Target, the plasmid stabilisation system protein from Shewanella: MNNALEILYTEAFKADVKIAINWKSKVIGLAEARDLIKGLLRDIDNQIRLFPESGSQIDFVPIGVHYSALLKGDYRAVYKIEQDSSGKMTIYLLMFCHQRMDYQTLMRQRHMMKIMNK

Starting nanobody, numbered sequentially along the chain: QVQLVESGGGLVQPGGSLRLSCAASGFNINNRLMGWYRQAPGKQRELVARFIPGLFAEYADSVKGRFTISGDNAKNTVYLQMNSLKPEDTAVYYCNAGTFGRSSGGNAPDYWGQGTQVTVSS

In silico complex, binder last:
């Protein structure tokens, strides 16, 4: 029985996806933007389930925190891998943004806010 | 302990409606891909509807416009509203957590309920 991987869509990630759809809809229309981004999320989910550690590591990660980034189409998903002593992986999808956004600065800001609001 | 418990199935005439419920415990539905699948006798289990709560939903072509997936975060419950039911909708309906893409390489864990029977017959 291989029961060791879960993917969690955080509220921040879902909010980012809605913003991305809204922005893209101004260029290609709402229905097309939804279809495009839904397809990208499916591809991201599939790749993480097959190859959870294939994402690029974020260089500025504070001690004890490891983030990964995965580029699909023109968009980037940032996620965190947590693994318990049994080997179960929990994947937290944390941020979704266009590839031209400064995602490393945004992620640092969100991480610092999480620590302060703890 | 992750648990998914379906309810709301039954016998209904063609054109009727049913609302299926999936009560989840051991995890929060709001941060997971949730879905409904169905299996008719002699057929493979097939996707009916899935969604990331609060984001967007995906439906099989055969049910688009007739079925609606939704969730209630306070009750940690997912629903499938089934309208304009047809005999071909007859199946055991299963709630699922964790599957979004195509079938995986076979090892990604999914959580399934026990199923609830829906029978559409005149």
């Amino acid at each position: 029985m291989n029961n060791a991987l879960e993917i969690l869509y955080t509220e921040a990630f879902k909010a980012d996806v809605k913003i991305a759809i809204n922005w893209k809809s101004k260029v290609i229309g709402l229905a097309e933007a939804r279809d495009l981004i839904k397809g990208l999320l499916r591809d991201i989910d599939n790749q993480i389930r097959l190859f959870p550690e294939s994402g690029s590591q974020i260089d500025f990660v504070p001690i004890g925190v490891h983030y990964s980034a995965l580029l699909k189409g023109d968009y980037r998903a940032v996620y965190k891998i947590e693994q318990d002593s049994s080997g179960k992986m929990t994947i937290y999808l944390l941020m979704f943004c266009h590839q031209r956004m400064d995602y490393q600065t945004l992620m640092r800001q969100r991480h610092m806010m999480k620590i302060m609001n703890k | 302990q992750v648990q998914l418990v379906e309810s709301g199935g039954g016998l209904v005439q063609p054109g009727g409606s049913l609302r299926l419920s999936c009560a989840a415990s051991g995890f929060n539905i709001n941060n997971r891909l949730m879905g409904w699948y169905r299996q008719a006798p002699g057929k493979q289990r097939e996707l009916v509807a899935r969604f990331i709560p609060g984001l967007f939903a995906e439906y099989a072509d055969s049910v688009k416009g007739r079925f609606t997936i939704s969730g209630d975060n306070a009750k940690n419950t997912v629903y499938l509203q089934m309208n304009s039911l047809k005999p071909e909708d007859t199946a055991v309906y299963y709630c699922n957590a964790g599957t979004f893409g195509r079938s995986s390489g076979g090892n990604a864990p999914d959580y399934w309920g026990q199923g609830t029977q829906v029978t559409v017959s005149s």

All structures and binding outcomes here are predicted rather than measured.

## Position 52

Q: How does the starting nanobody respond to changing Ile52 to Pro in CDR2?

A: The change is predicted to be severely damaging. Ile52 rests against target Tyr9, whereas the mutant cannot be placed reliably on the target. Proline may distort the loop's backbone.

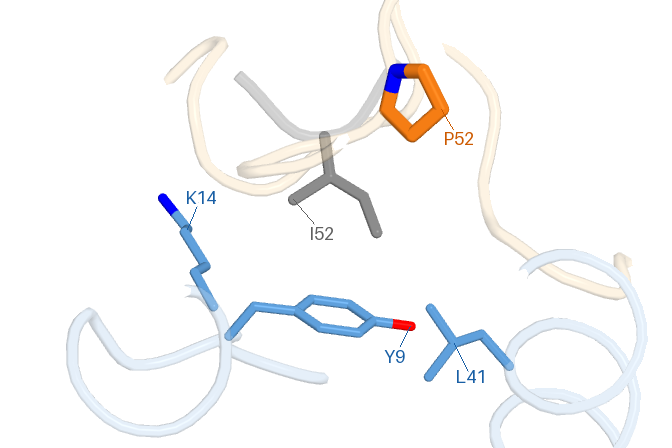
Ile52 to Pro near target Tyr9, Lys14 and Leu41, with the old side chain gray, the new one orange and target residues blue. The close-ups each come from a single predicted structure, whose polar contacts are dashed; some don't hold up in repeat predictions, and the text doesn't count them.

## Position 109

Q: What does Pro109 to Ile do in CDR3?

A: It is predicted to be advantageous, and this mutant becomes the parent for further changes. Pro109 only grazes the target, but Ile109 nestles against target Ala4, Leu5 and Lys88. It also forms a backbone hydrogen bond with that leucine, plausibly using the amide hydrogen that proline lacks.

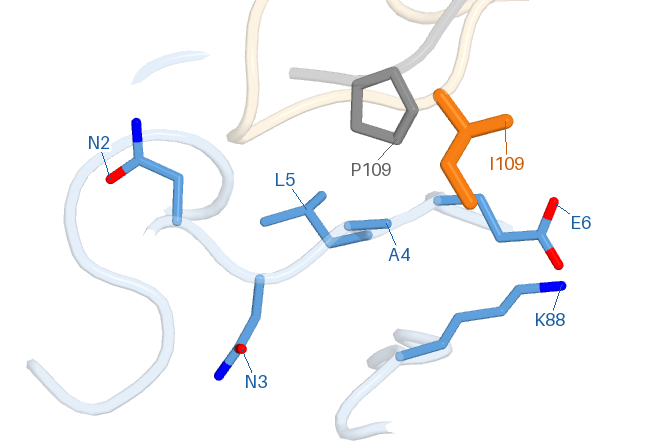
Pro109 to Ile near target Ala4, Leu5 and Lys88.

## Positions 33 and 108

Q: What happens with Leu33 to Ile in CDR1 and Ala108 to Ser in CDR3?

A: The pair is predicted to be advantageous, and both join the parent. Where the old residues made marginal contact, Ile33 packs against target Tyr9 and Ser108 hydrogen-bonds to target Arg49. Binder Phe56 also gains target Val17, Arg34 and Ile37, while binder Ile52 loses target Lys14. Either change could supply the benefit.

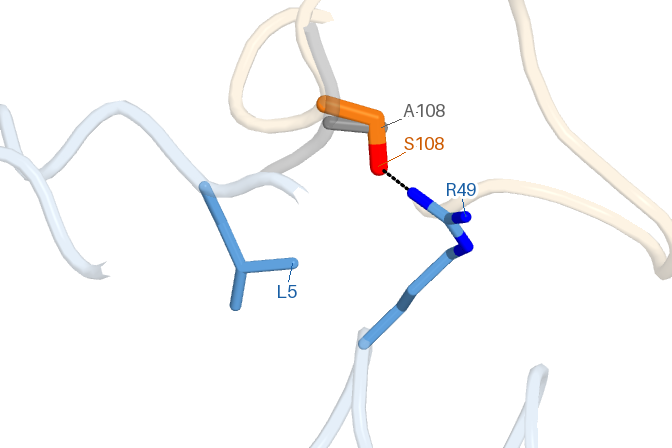
Ala108 to Ser beside target Leu5 and Arg49.

## Positions 103 and 107

Q: How do Ser103 to Tyr and Asn107 to His fare in CDR3?

A: They are predicted to be tolerated, with no clear gain, so the parent stays. Tyr103 reaches target Leu50 where serine had no stable contact, and His107 keeps the backbone bond to target Leu5. The added packing apparently matters little.

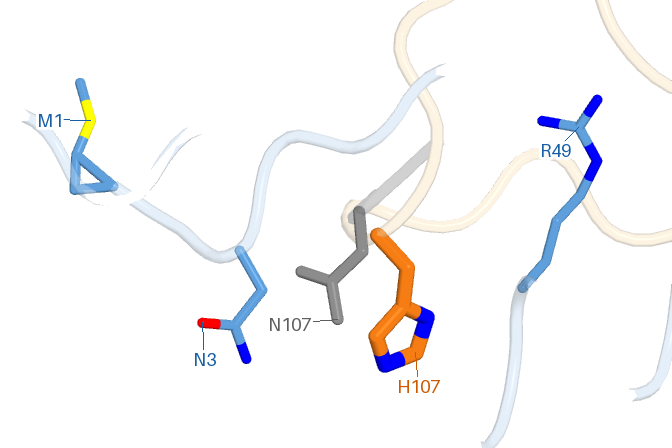
Asn107 to His near target Met1, Asn3 and Arg49.

## Positions 30 and 100

Q: What follows from Asn30 to His in CDR1 with Phe100 to Gln in CDR3?

A: This combination is predicted to be damaging. His30 keeps a backbone bond to target Lys14 but loses the side-chain bonds to target Glu11 and Lys14. Phe100 lies against target Lys38, Leu41, Arg42 and Asp45, while Gln100 merely brushes target Arg49. Polar glutamine may suit that helix face poorly, though neither change is isolated.

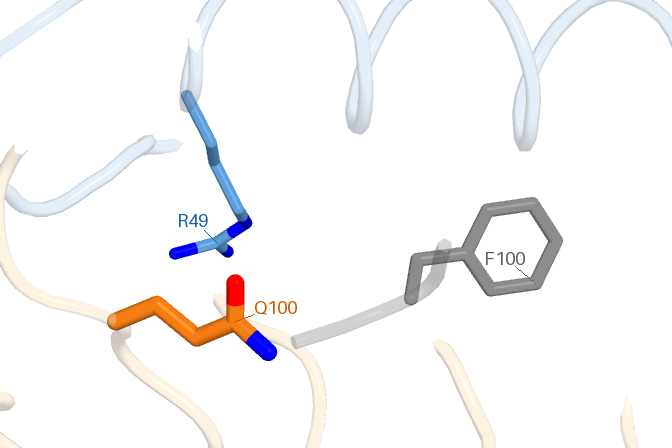
Phe100 to Gln near target Arg49, with the old binder overlaid on the new pose.

## Positions 108 and 111

Q: What is the effect of Ser108 to Thr and Tyr111 to Leu in CDR3?

A: Together they are predicted to be damaging. Thr108 loses serine's bond to target Arg49, and position 111 trades a faint contact with target Glu6 for one with Met1. Binder Asn107 also loses its backbone bond to target Leu5, and binder Ile109 leaves target Lys88, suggesting that the loop shifts.

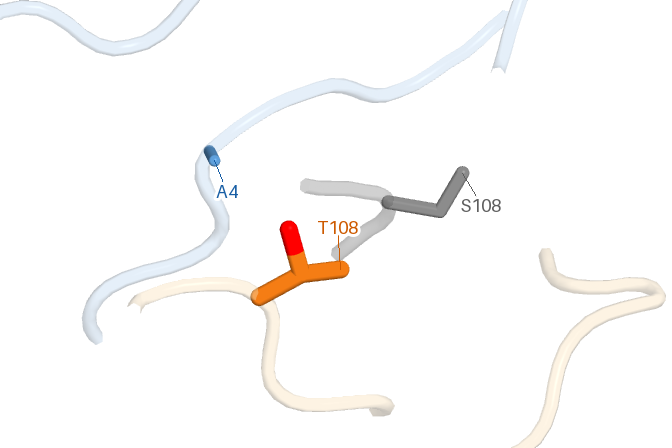
Ser108 to Thr near target Ala4, with the old binder overlaid on the new pose.

## Positions 33 and 104

Q: How does a mutant with Ile33 to Leu in CDR1 and Ser104 to Tyr in CDR3 compare?

A: The changes are predicted to be damaging. Tyr104 contacts target Leu50 as serine does, but Leu33 loses target Tyr9. Isoleucine's branching may fit that ring better, although a cost from Tyr104 cannot be excluded.

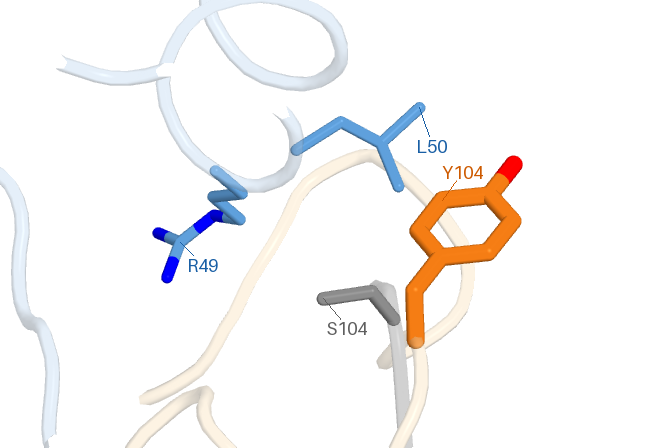
Ser104 to Tyr beside target Arg49 and Leu50.

## Position 100

Q: What does Phe100 to Leu do in CDR3?

A: It is predicted to be tolerated, leaving the parent unchanged. Leucine loses target Lys38 but still covers Leu41, Arg42 and Asp45 on the same helix. A hydrophobic side chain seems sufficient here, even without a ring.

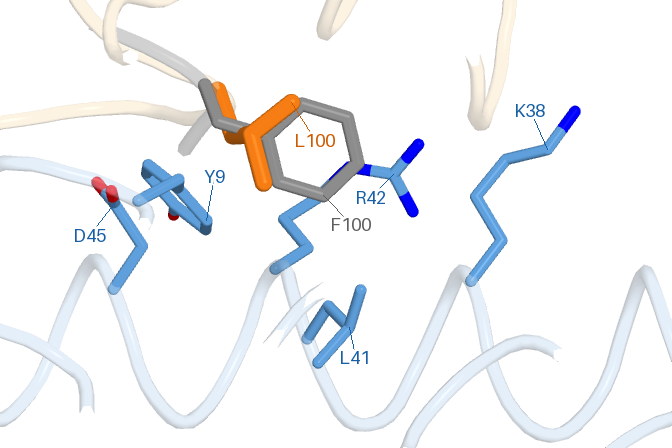
Phe100 to Leu near target Lys38, Leu41, Arg42 and Asp45.

## Position 30

Q: How does Asn30 to Gly fare in CDR1?

A: Glycine is predicted to be tolerated, though it is not adopted. The side-chain bonds to target Glu11 and Lys14 vanish, while the backbone bond to that lysine remains. The lost bonds therefore look dispensable, which casts suspicion on Gln100 in the earlier pair without clearing His30.

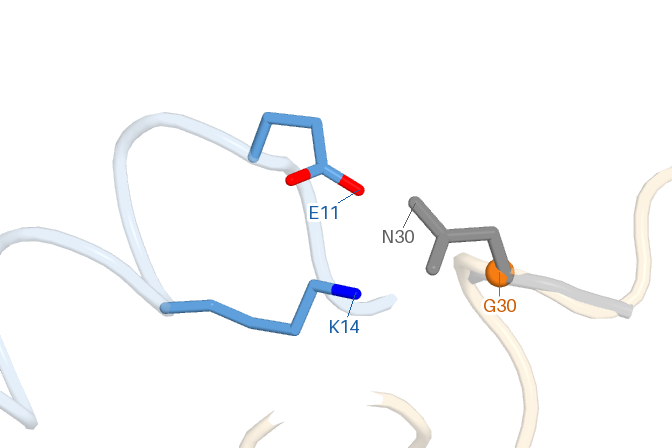
Asn30 to Gly beside target Glu11 and Lys14.

## Position 109 again

Q: What comes of Ile109 to Leu in CDR3?

A: The swap is predicted to be neutral, and isoleucine stays. Leucine loses target Glu6 but preserves the packing against target Ala4, Leu5 and Lys88, along with the backbone bond. Either aliphatic shape appears to serve.

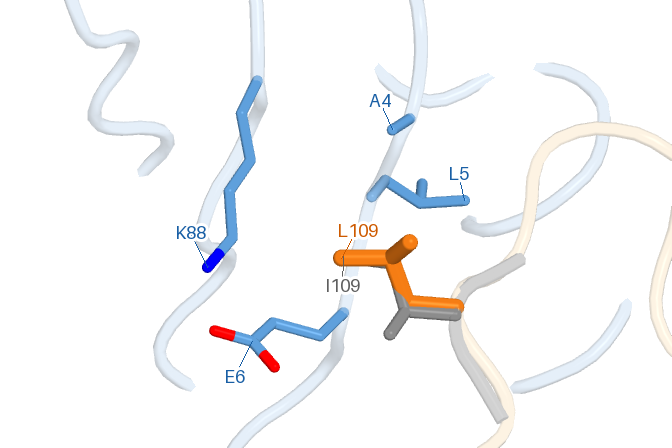
Ile109 to Leu near target Ala4, Leu5, Glu6 and Lys88.

## Position 52 again

Q: How does the parent respond to Ile52 to Leu in CDR2?

A: This change is predicted to be tolerated and is not carried forward. Leucine retains target Tyr9 and adds target Lys14. That fits the idea that proline's problem lies in its backbone constraint.

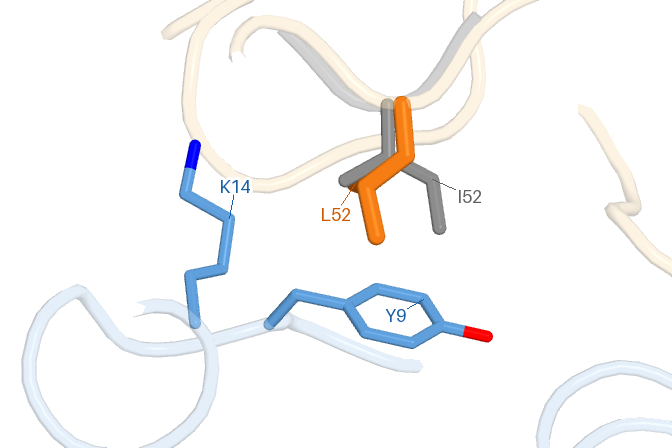
Ile52 to Leu beside target Tyr9 and Lys14.

## Position 56

Q: What happens with Phe56 to Leu in CDR2?

A: Leucine is predicted to be tolerated, but the parent keeps phenylalanine. The ring spans target Val17, Ile21, Arg34, Ile37, Lys38 and Leu41, of which leucine retains Ile21, Arg34 and Lys38. New contacts, including a backbone bond from binder Ala57 to target Lys38, may compensate.

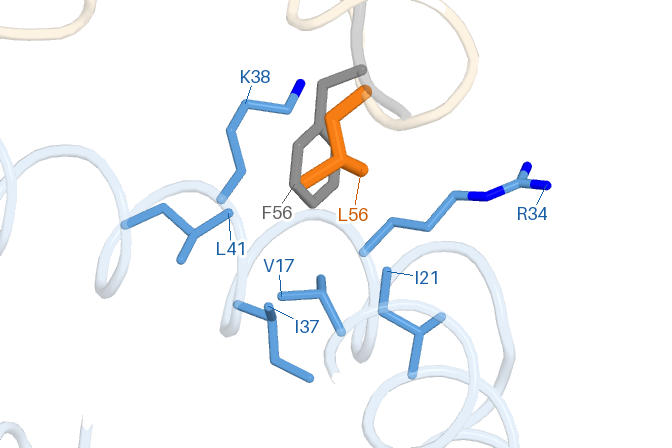
Phe56 to Leu among target Val17, Ile21, Arg34, Ile37, Lys38 and Leu41.

## Position 104

Q: What is the effect of Ser104 to Pro in CDR3?

A: It is predicted to be neutral, so the parent stands. Proline gives up serine's contact with target Leu50, which suggests that this contact contributes little.

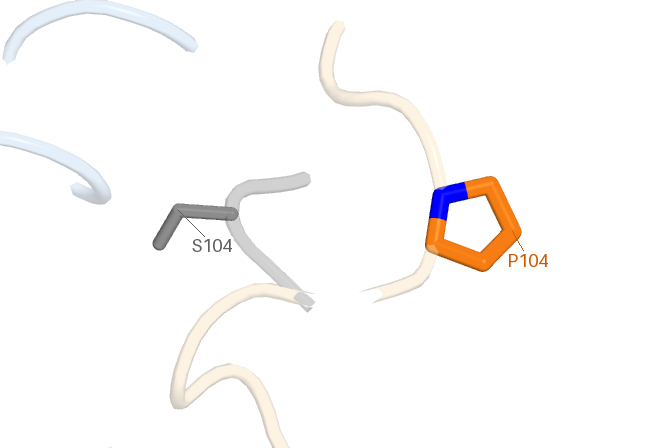
Ser104 to Pro, with the old binder overlaid on the new pose and no target residue close enough to draw.

## Positions 31 and 104

Q: How do Asn31 to Ser in CDR1 and Ser104 to Gly in CDR3 fare together?

A: They are predicted to be advantageous, and this mutant becomes the parent. Like asparagine, Ser31 touches target Leu8 and pairs its backbone with target Tyr9. Gly104 leaves target Leu50 and only skims target Arg49, while binder Phe100 loses target Leu41. These contacts do not explain the gain, and neither change can be credited alone.

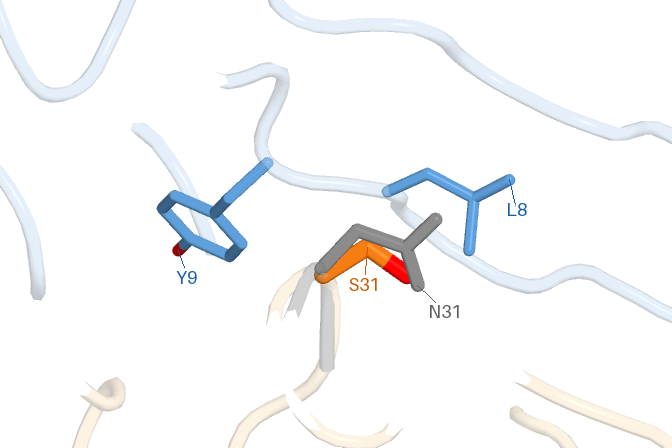
Asn31 to Ser beside target Leu8 and Tyr9.

## Positions 33 and 55

Q: What follows from Ile33 to Tyr in CDR1 with Leu55 to Gln in CDR2?

A: The pair is predicted to be severely damaging. In the parent, Ile33 meets target Tyr9, and Leu55 lies along target Lys14, Val17 and Lys18. The mutant has no dependable binding orientation. Crowding by tyrosine, glutamine's polarity or both could be responsible.

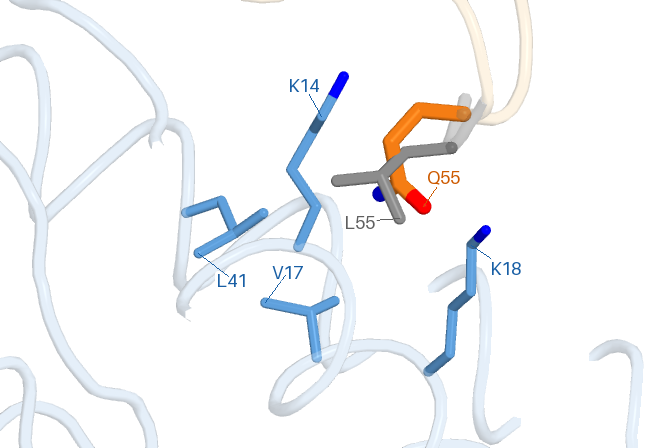
Leu55 to Gln near target Lys14, Val17, Lys18 and Leu41, with the mutant overlaid on the parent's pose.

## Positions 56 and 57

Q: What do Phe56 to Leu and Ala57 to Pro do in CDR2?

A: Together they are predicted to be highly damaging. The parent's Phe56 packs broadly and Ala57 just reaches target Lys38, but the mutant's placement is uncertain. Since Leu56 alone is tolerated in an earlier parent, proline or the combination is the likelier cause, perhaps by restricting the backbone.

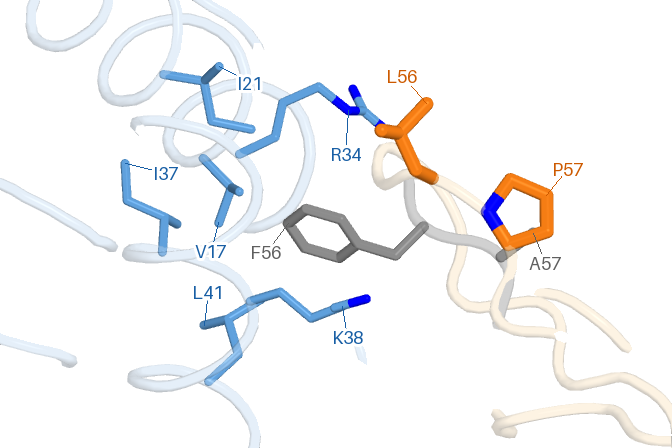
Phe56 to Leu and Ala57 to Pro near target Ile21, Arg34 and Lys38, with the mutant overlaid on the parent's pose.

## Position 56 again

Q: How does Phe56 to His fare in CDR2?

A: Histidine is predicted to be severely damaging. Phenylalanine covers a patch including target Val17, Ile21, Ile37 and Leu41, whereas this mutant yields no reliable complex. Given the earlier tolerance of leucine, hydrophobicity seems to matter more than a ring.

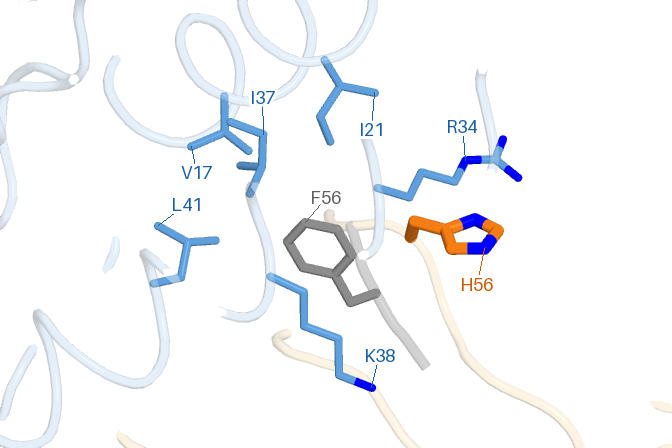
Phe56 to His among target Val17, Ile21, Arg34, Ile37, Lys38 and Leu41.

## What the target wants

The best design overall: QVQLVESGGGLVQPGGSLRLSCAASGFNINSRIMGWYRQAPGKQRELVARFIPGLFAEYADSVKGRFTISGDNAKNTVYLQMNSLKPEDTAVYYCNAGTFGRSGGGNSIDYWGQGTQVTVSS

It carries Asn31 to Ser, Leu33 to Ile, Ser104 to Gly, Ala108 to Ser and Pro109 to Ile. Its interface is confidently modelled, and it is predicted to bind far better than the starting nanobody.

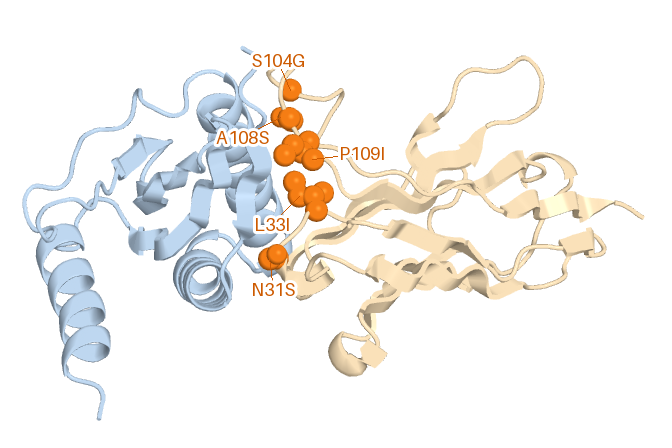
The final complex, with the target pale blue, the binder pale orange and side chains that differ from the start as orange spheres.

The predictions favor backbone pairing with the target's N-terminal strand, joining binder position 31 to target Tyr9 and positions 107 and 109 to target Leu5. Ile or Leu suits position 109. They also favor hydrophobic binder side chains: Phe or Leu at 56 and 100 against the target's helices, and Ile or Leu at 52 against target Tyr9.

Binder Ile33, Leu55 and Ser108, with its bond to target Arg49, look worth keeping, as do Ser31 and Gly104, though that evidence comes from paired changes. The side-chain bonds at position 30 and contact with target Leu50 appear optional.

The predictions argue against proline at 52 and histidine at 56 and, less certainly, against proline at 57, tyrosine at 33 and glutamine at 55 or 100.